# Mutating a minibinder against a Nocardia nuclear transport factor 2 family protein

Target, a Nocardia nuclear transport factor 2 family protein (possibly one domain): MTDRPATTDATTTPAPGTATEFVGRFEAFWASPDPTALSGLLHPDAHLKQPLRPDMYSAAAYAEELGRLLRLCPDLAGHLLWWAEVHDGVVIEHTLSGTLAGKRFDLQVLDRITLRDGKVVERIAYFDPSPLVLTIATRPTVWLTYLRMKLGSRNSGHART

Starting minibinder, 63 residues: SLDDEKKKLVERLAKQIPKTMAKAVRIVIDENPDLSFEEIKELFKEAKKLAKDPPAVILRYFA

The site centered on a largely hydrophobic helical stretch of the target, including I136, W143, L144, Y146, L147 and L151, bordered by the basic R148, K150 and R154. The binder's second and third helices lay along it, while its fourth helix and C-terminus also reached target R68, L69 and L72.

All structures and outcomes here are computational predictions from a structural model, likely but not measured or verified. Each step mutated the parent, meaning the best design up to that point.

## 1. F62→A

F62→A, at the end of the binder's fourth helix, scored above the starting design. The phenylalanine had rested against target L69 and L72, whereas alanine only grazed target L52 and P54. The gain despite lost packing suggested that a bulky side chain fitted poorly here. This variant became the parent.

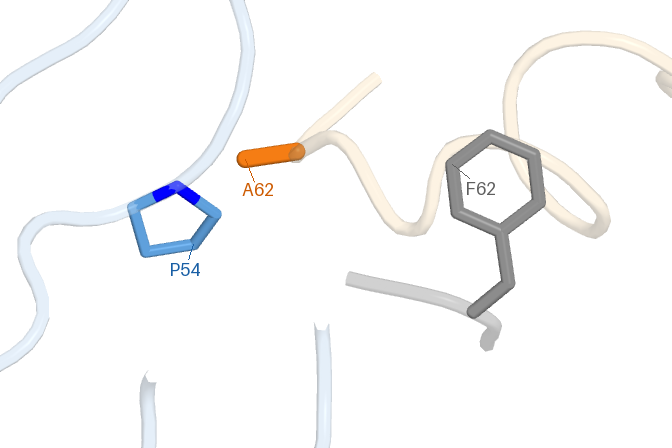
F62→A near target P54, with the old binder overlaid on the new pose, the old side chain gray, the new one orange and target residues blue. Each close-up shows one of several predicted models, with close polar atoms joined by dashes; a bond that most other predictions lack is treated as absent in the text.

## 2. L35→M, A47→P, L50→F and P55→A

With L35→M, A47→P, L50→F and P55→A, predicted affinity fell sharply, and no reliable pose emerged. In the parent, loop residue L35 met target L151, and fourth-helix P55 met target V133, I136 and A137. On the third helix, L50 lay against target W143, Y146 and L147, with A47 brushing L147. Proline may have distorted that helix, but the individual effects could not be separated.

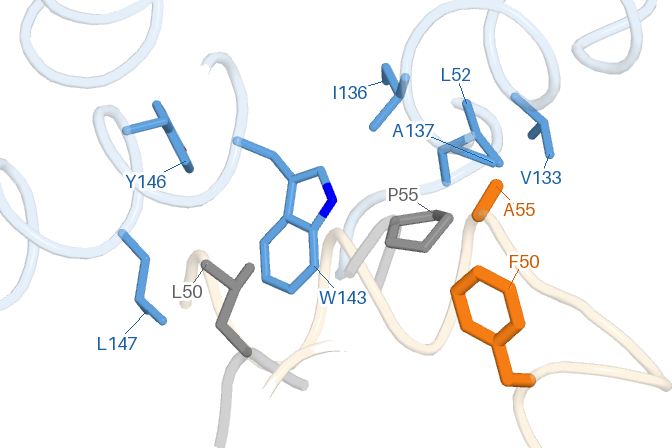
P55→A and L50→F, with target residues including V133, I136, W143, Y146 and L147.

## 3. A24→G

A24→G, in the second helix, scored far below the parent. Alanine had touched target L144, and the glycine variant could not be placed with confidence. Removing the methyl group probably cost both hydrophobic contact and helix stability.

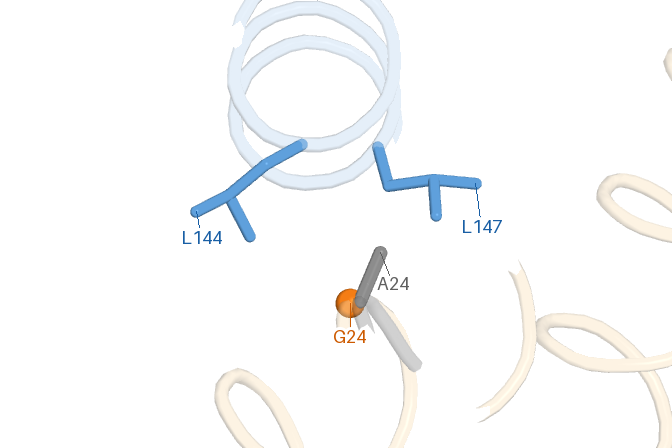
A24→G overlaid on the parent's pose, beside target L144 and L147.

## 4. E31→Q, L43→K, E46→D and Y61→E

Together, E31→Q, L43→K, E46→D and Y61→E were predicted to diminish binding greatly, leaving the pose uncertain. Second-helix E31 had formed a salt bridge with target R148. On the third helix, L43 had covered target L147, and E46 had hydrogen-bonded to target Y146 beside K150. Fourth-helix Y61 had lain against target L52 in this parent. Neutralizing an acid and placing lysine against a hydrophobic patch were both plausible, untested causes.

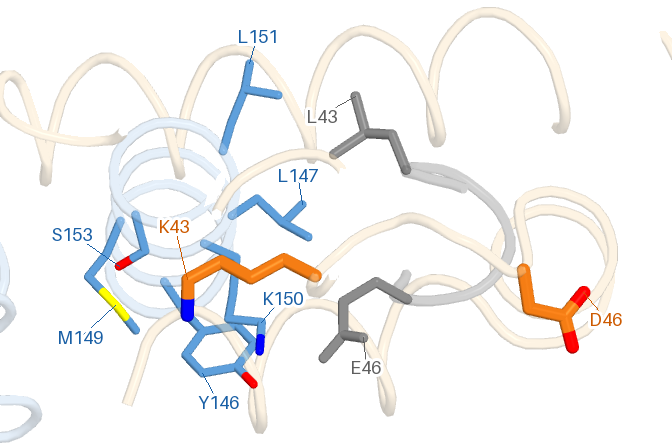
E46→D and L43→K overlaid on the parent's pose, near target Y146, L147, K150 and L151.

## 5. E46→R

With E46→R alone, predicted affinity dropped steeply. The third-helix glutamate had contacted target K150 and hydrogen-bonded to target Y146, while the arginine variant had no dependable pose. Reversing the charge so near a lysine probably introduced repulsion.

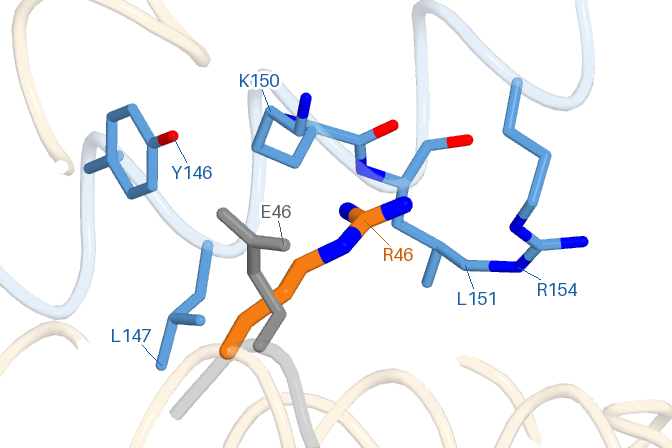
E46→R overlaid on the parent's pose, among target Y146, K150 and R154.

## 6. P55→A

The fourth-helix mutation P55→A scored below the parent. Alanine retained the contacts with target V133 and I136 but lost A137. The proline ring apparently covered this nonpolar patch better, and it may also have steadied the start of the helix.

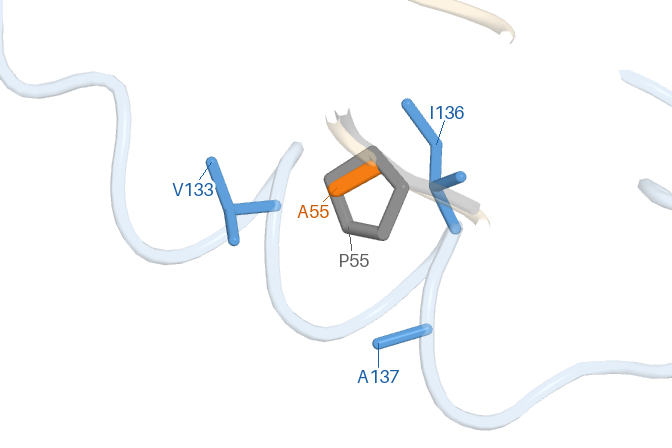
P55→A against target V133, I136 and A137.

## 7. Y61→A

Y61→A, also in the fourth helix, was predicted to diminish binding. Tyrosine had leaned on target L52, whereas alanine touched target Y146. A methyl group probably offered too little, either in surface or in polar interactions, to replace the tyrosine.

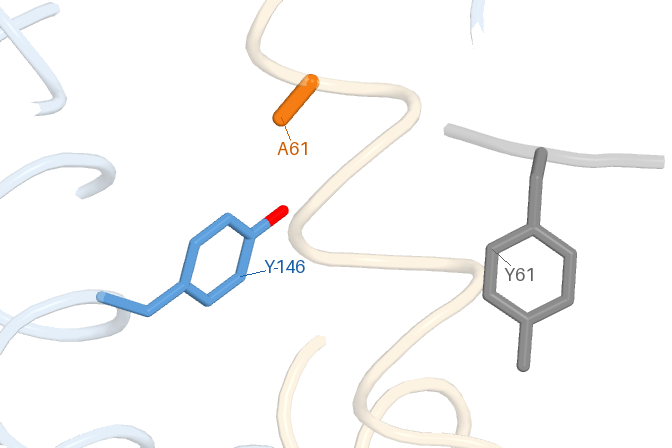
Y61→A near target Y146, with the old binder overlaid on the new pose.

## 8. R60→Y

After R60→Y, predicted affinity fell substantially, and no trustworthy pose was obtained. This fourth-helix arginine had formed a salt bridge with target E65, although it also lay against the like-charged target R68. Tyrosine removed both the attraction and the repulsion, and the result suggested that a long, charged side chain was helpful on balance.

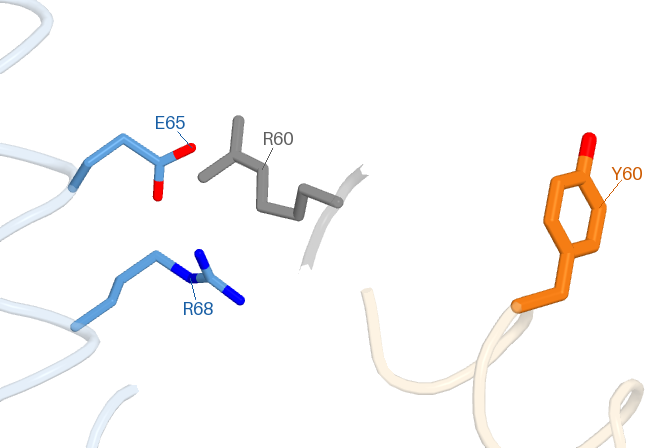
R60→Y overlaid on the parent's pose, beside target E65 and R68.

## 9. M21→W, L35→M, L43→A and R60→L

The variant carrying M21→W, L35→M, L43→A and R60→L scored far below the parent and lacked a well-defined pose. Binder M21, in the second helix, had met target W143, while L35 and L43 had met target L151 and L147. Crowding at position 21, a gap at 43 or loss of the R60 salt bridge to target E65 could each have contributed.

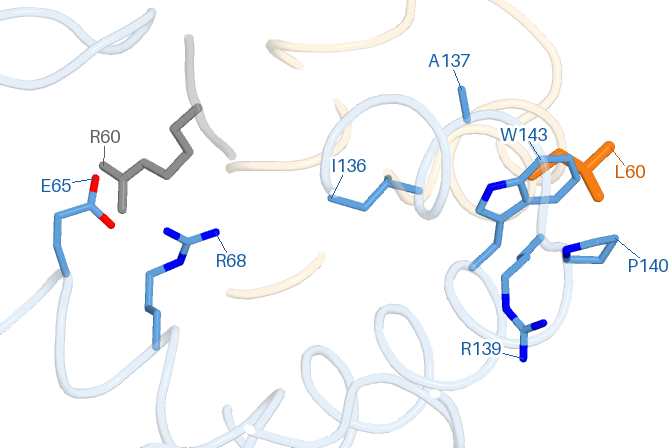
R60→L overlaid on the parent's pose, with target residues including E65, R68, I136 and W143.

## 10. L35→E, E46→Q, R60→L and Y61→A

L35→E, E46→Q, R60→L and Y61→A produced a large fall in predicted affinity, again without a credible pose. The set put a charge where binder L35 had met target L151, neutralized the acid beside target K150, and removed the side chains that had reached target E65 and L52. Y61→A had been unfavorable alone, but each mutation's share here was unknown.

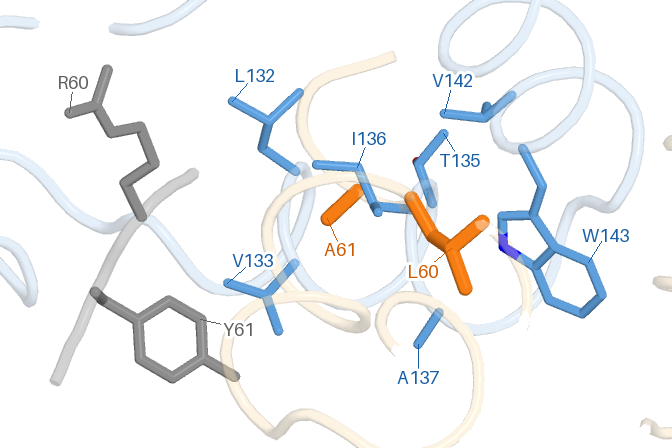
Y61→A and R60→L overlaid on the parent's pose, near target L132, V133, I136 and W143.

## 11. A24→L, E42→D, L59→I and A63→F

With A24→L, E42→D, L59→I and A63→F, predicted affinity rose. Binder L24 extended beyond target L144 to P140 and W143. Third-helix D42 formed a salt bridge with target R154, where glutamate had made no stable contact. Fourth-helix I59 kept target I136 and added L52, L132, V133 and a backbone hydrogen bond to R53. Terminal F63 settled against target L69, L72 and L132, where alanine had found no lasting partner.

Binder R60 also gained a backbone hydrogen bond to target R53, and binder I58 reached target V142 and W143. Broader hydrophobic coverage probably helped, though no single mutation could be credited. All four were carried forward.

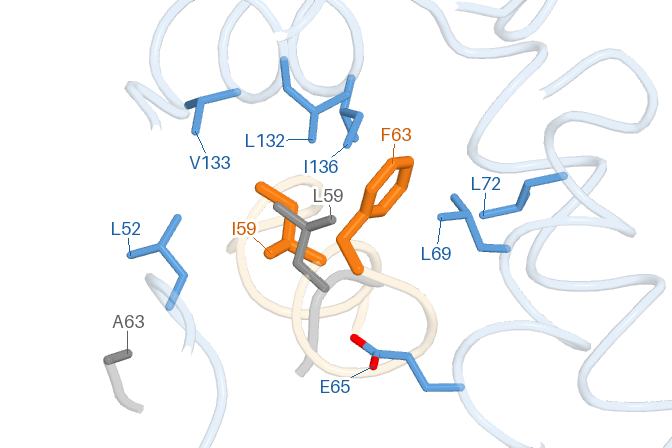
L59→I and A63→F, with target L52, L69, L72, L132, V133 and I136.

## 12. L35→Y

L35→Y, in the loop between the second and third helices, scored about level with the parent. Tyrosine met target L151 as leucine had, while binder N32 lost its contact with that residue. The position seemed to tolerate a ring without profiting from it, and leucine was retained.

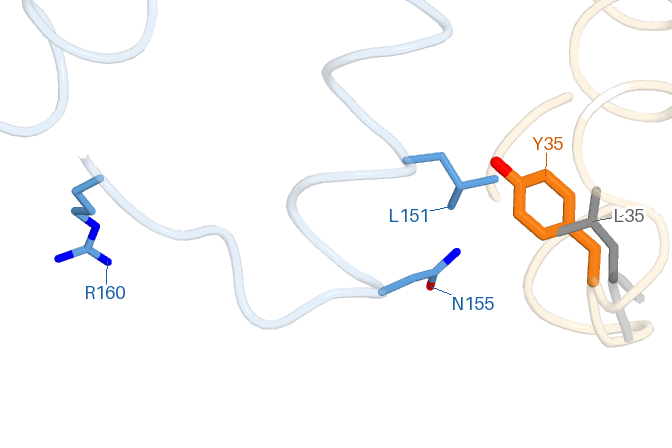
L35→Y near target L151, N155 and R160.

## 13. Y61→D

Y61→D was predicted to boost binding greatly. In this parent, the tyrosine lay against target R68, Y146, M149 and K150, with a backbone hydrogen bond to R68. Aspartate kept that bond, formed salt bridges with R68 and K150, and hydrogen-bonded to Y146. A compact acid appeared to suit these basic neighbors, and the loss with alanine in an earlier parent argued against small size alone as the reason.

Binder F63 gained target F105 and a backbone hydrogen bond to target Q50, and binder A47 closed on target L147. Meanwhile, binder E46 lost its hydrogen bond to target Y146, and binder I58 left target V142 and W143. This variant became the parent.

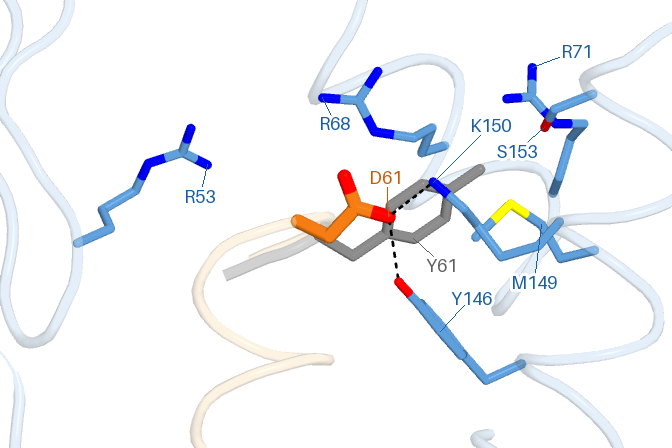
Y61→D among target R68, Y146, M149 and K150.

## 14. R60→L

On its own, R60→L scored far below the parent. Leucine still touched target P54, but the backbone hydrogen bond to target R53 disappeared. Binder E39 replaced D42 as the partner of target R154, and binder A47 left target L147. Because leucine has the same backbone groups, the lost bond suggested a shift in pose, though the contacts did not fully explain so large a drop.

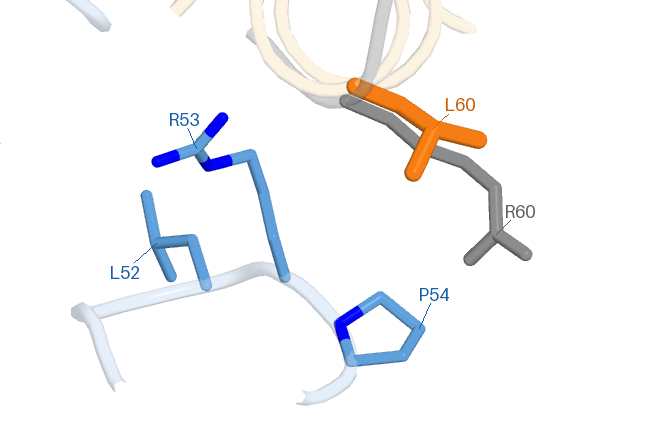
R60→L beside target L52, R53 and P54.

## 15. M21→K, D42→N, A62→V and F63→L

Combining M21→K, D42→N, A62→V and F63→L was predicted to diminish binding severely. Binder K21 still touched target W143, but N42 lost the salt bridge to target R154, and V62 lay against target L69 and L72 instead of R68. Binder L63 gave up the packing on target L69, L100, F105 and L132, and its backbone hydrogen bond went to target R53 instead of Q50. Binder L43, L50 and I59 also shed hydrophobic contacts, so the cause could not be localized.

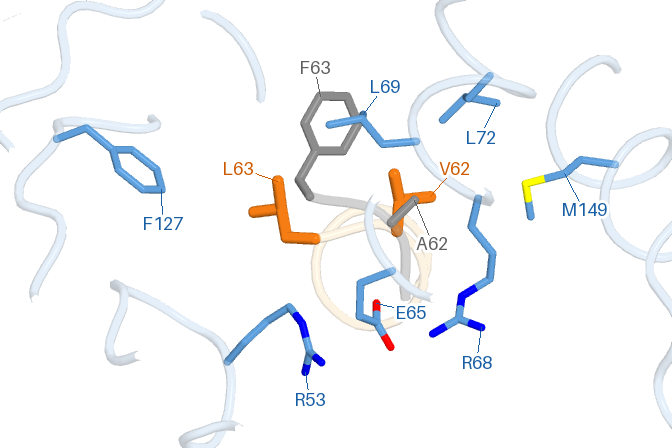
F63→L and A62→V, with target residues including R53, R68, L69 and L72.

## 16. A62→L

A62→L made predicted affinity fall steeply. Alanine had touched only target R68, while leucine also reached L69, L72, Y146 and M149. However, binder F63 lost target F105, suggesting that the added bulk disturbed the neighboring ring's fit.

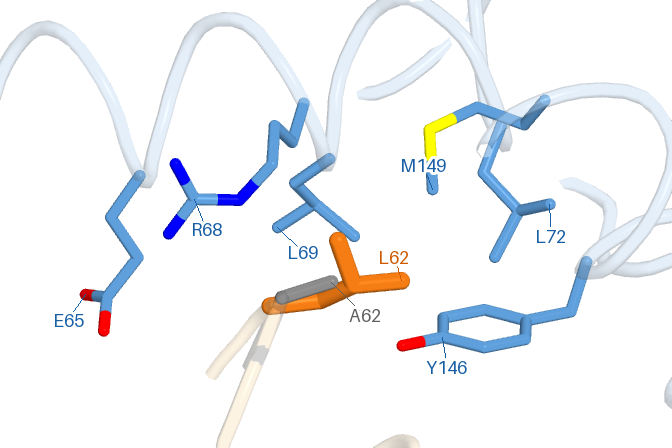
A62→L among target R68, L69, L72, Y146 and M149.

## 17. A62→W

A62→W scored far below the parent. Tryptophan added target L69 and L72 to the contact with R68, but binder I59 lost target L132 and V133, and binder A47 lost target L147. As with leucine, bulk at this position seemed to gain local contacts at the expense of packing elsewhere.

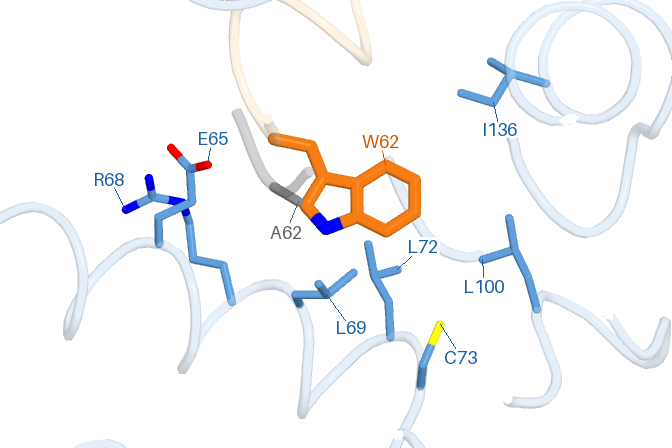
A62→W near target R68, L69, L72 and L100.

## 18. F63→T

At the C-terminus, F63→T brought a large fall in predicted affinity. Phenylalanine had nestled among target L69, L100, F105 and L132, with a backbone hydrogen bond to Q50, whereas threonine merely brushed target K150. Contacts also lapsed between binder D42, A47 and I59 and target R154, L147 and L132, respectively. The small, polar side chain was probably unable to anchor the terminus in this hydrophobic pocket.

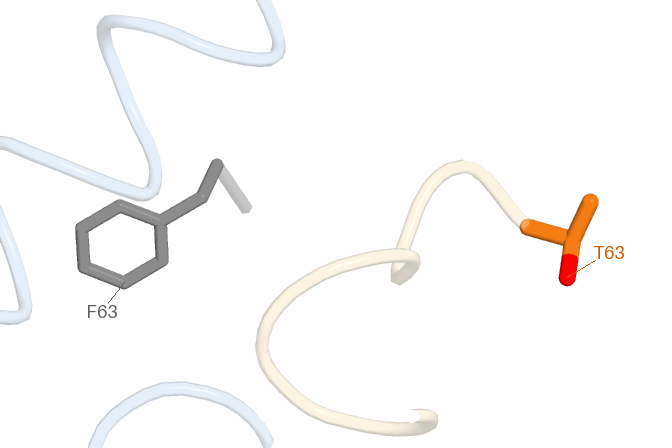
F63→T, with the old binder overlaid on the new pose and no target residue close enough to be drawn.

## The best design and what the target favored

The best design came from step 13 and carried A24→L, E42→D, L59→I, Y61→D, F62→A and A63→F. It scored far above the starting design, with a confidently modelled interface.

Its sequence was: SLDDEKKKLVERLAKQIPKTMAKLVRIVIDENPDLSFEEIKDLFKEAKKLAKDPPAVIIRDAF

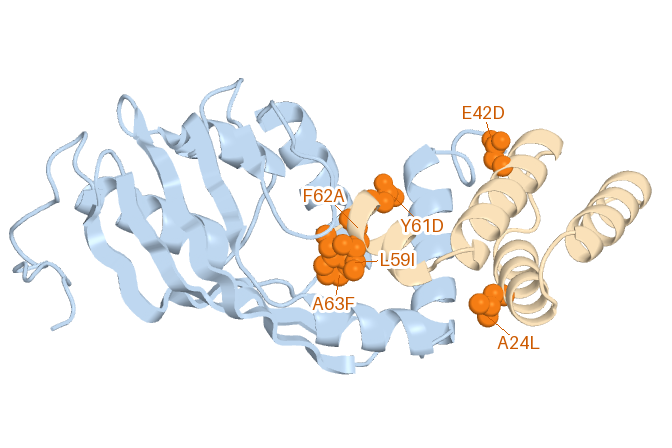
The whole final complex, with the target pale blue, the binder pale orange and the side chains that differ from the start as orange spheres.

The predictions favored a hydrophobic core with charge pairing at its edges. Binder M21, L24, I27, L43, A47 and L50 covered the target face formed by W143, L144 and L147, while P55, I58 and I59 gathered around target I136. Acidic E31 and D42 paired with target R148 and R154. Most of these residues were never varied alone, so their importance was inferred from contacts.

The clearest preferences lay at the binder's C-terminal end: arginine at 60, aspartate at 61 to pair with target R68 and K150, a small alanine at 62, and phenylalanine at 63 to fill the pocket of target L69, L100, F105 and L132. Position 35 accepted either leucine or tyrosine. The predictions argued against glycine at 24, a positive charge at 46, alanine at 55 or 61, leucine or tyrosine at 60 and a small polar residue at 63. They also disfavored bulk at 62, even when it touched more of the target.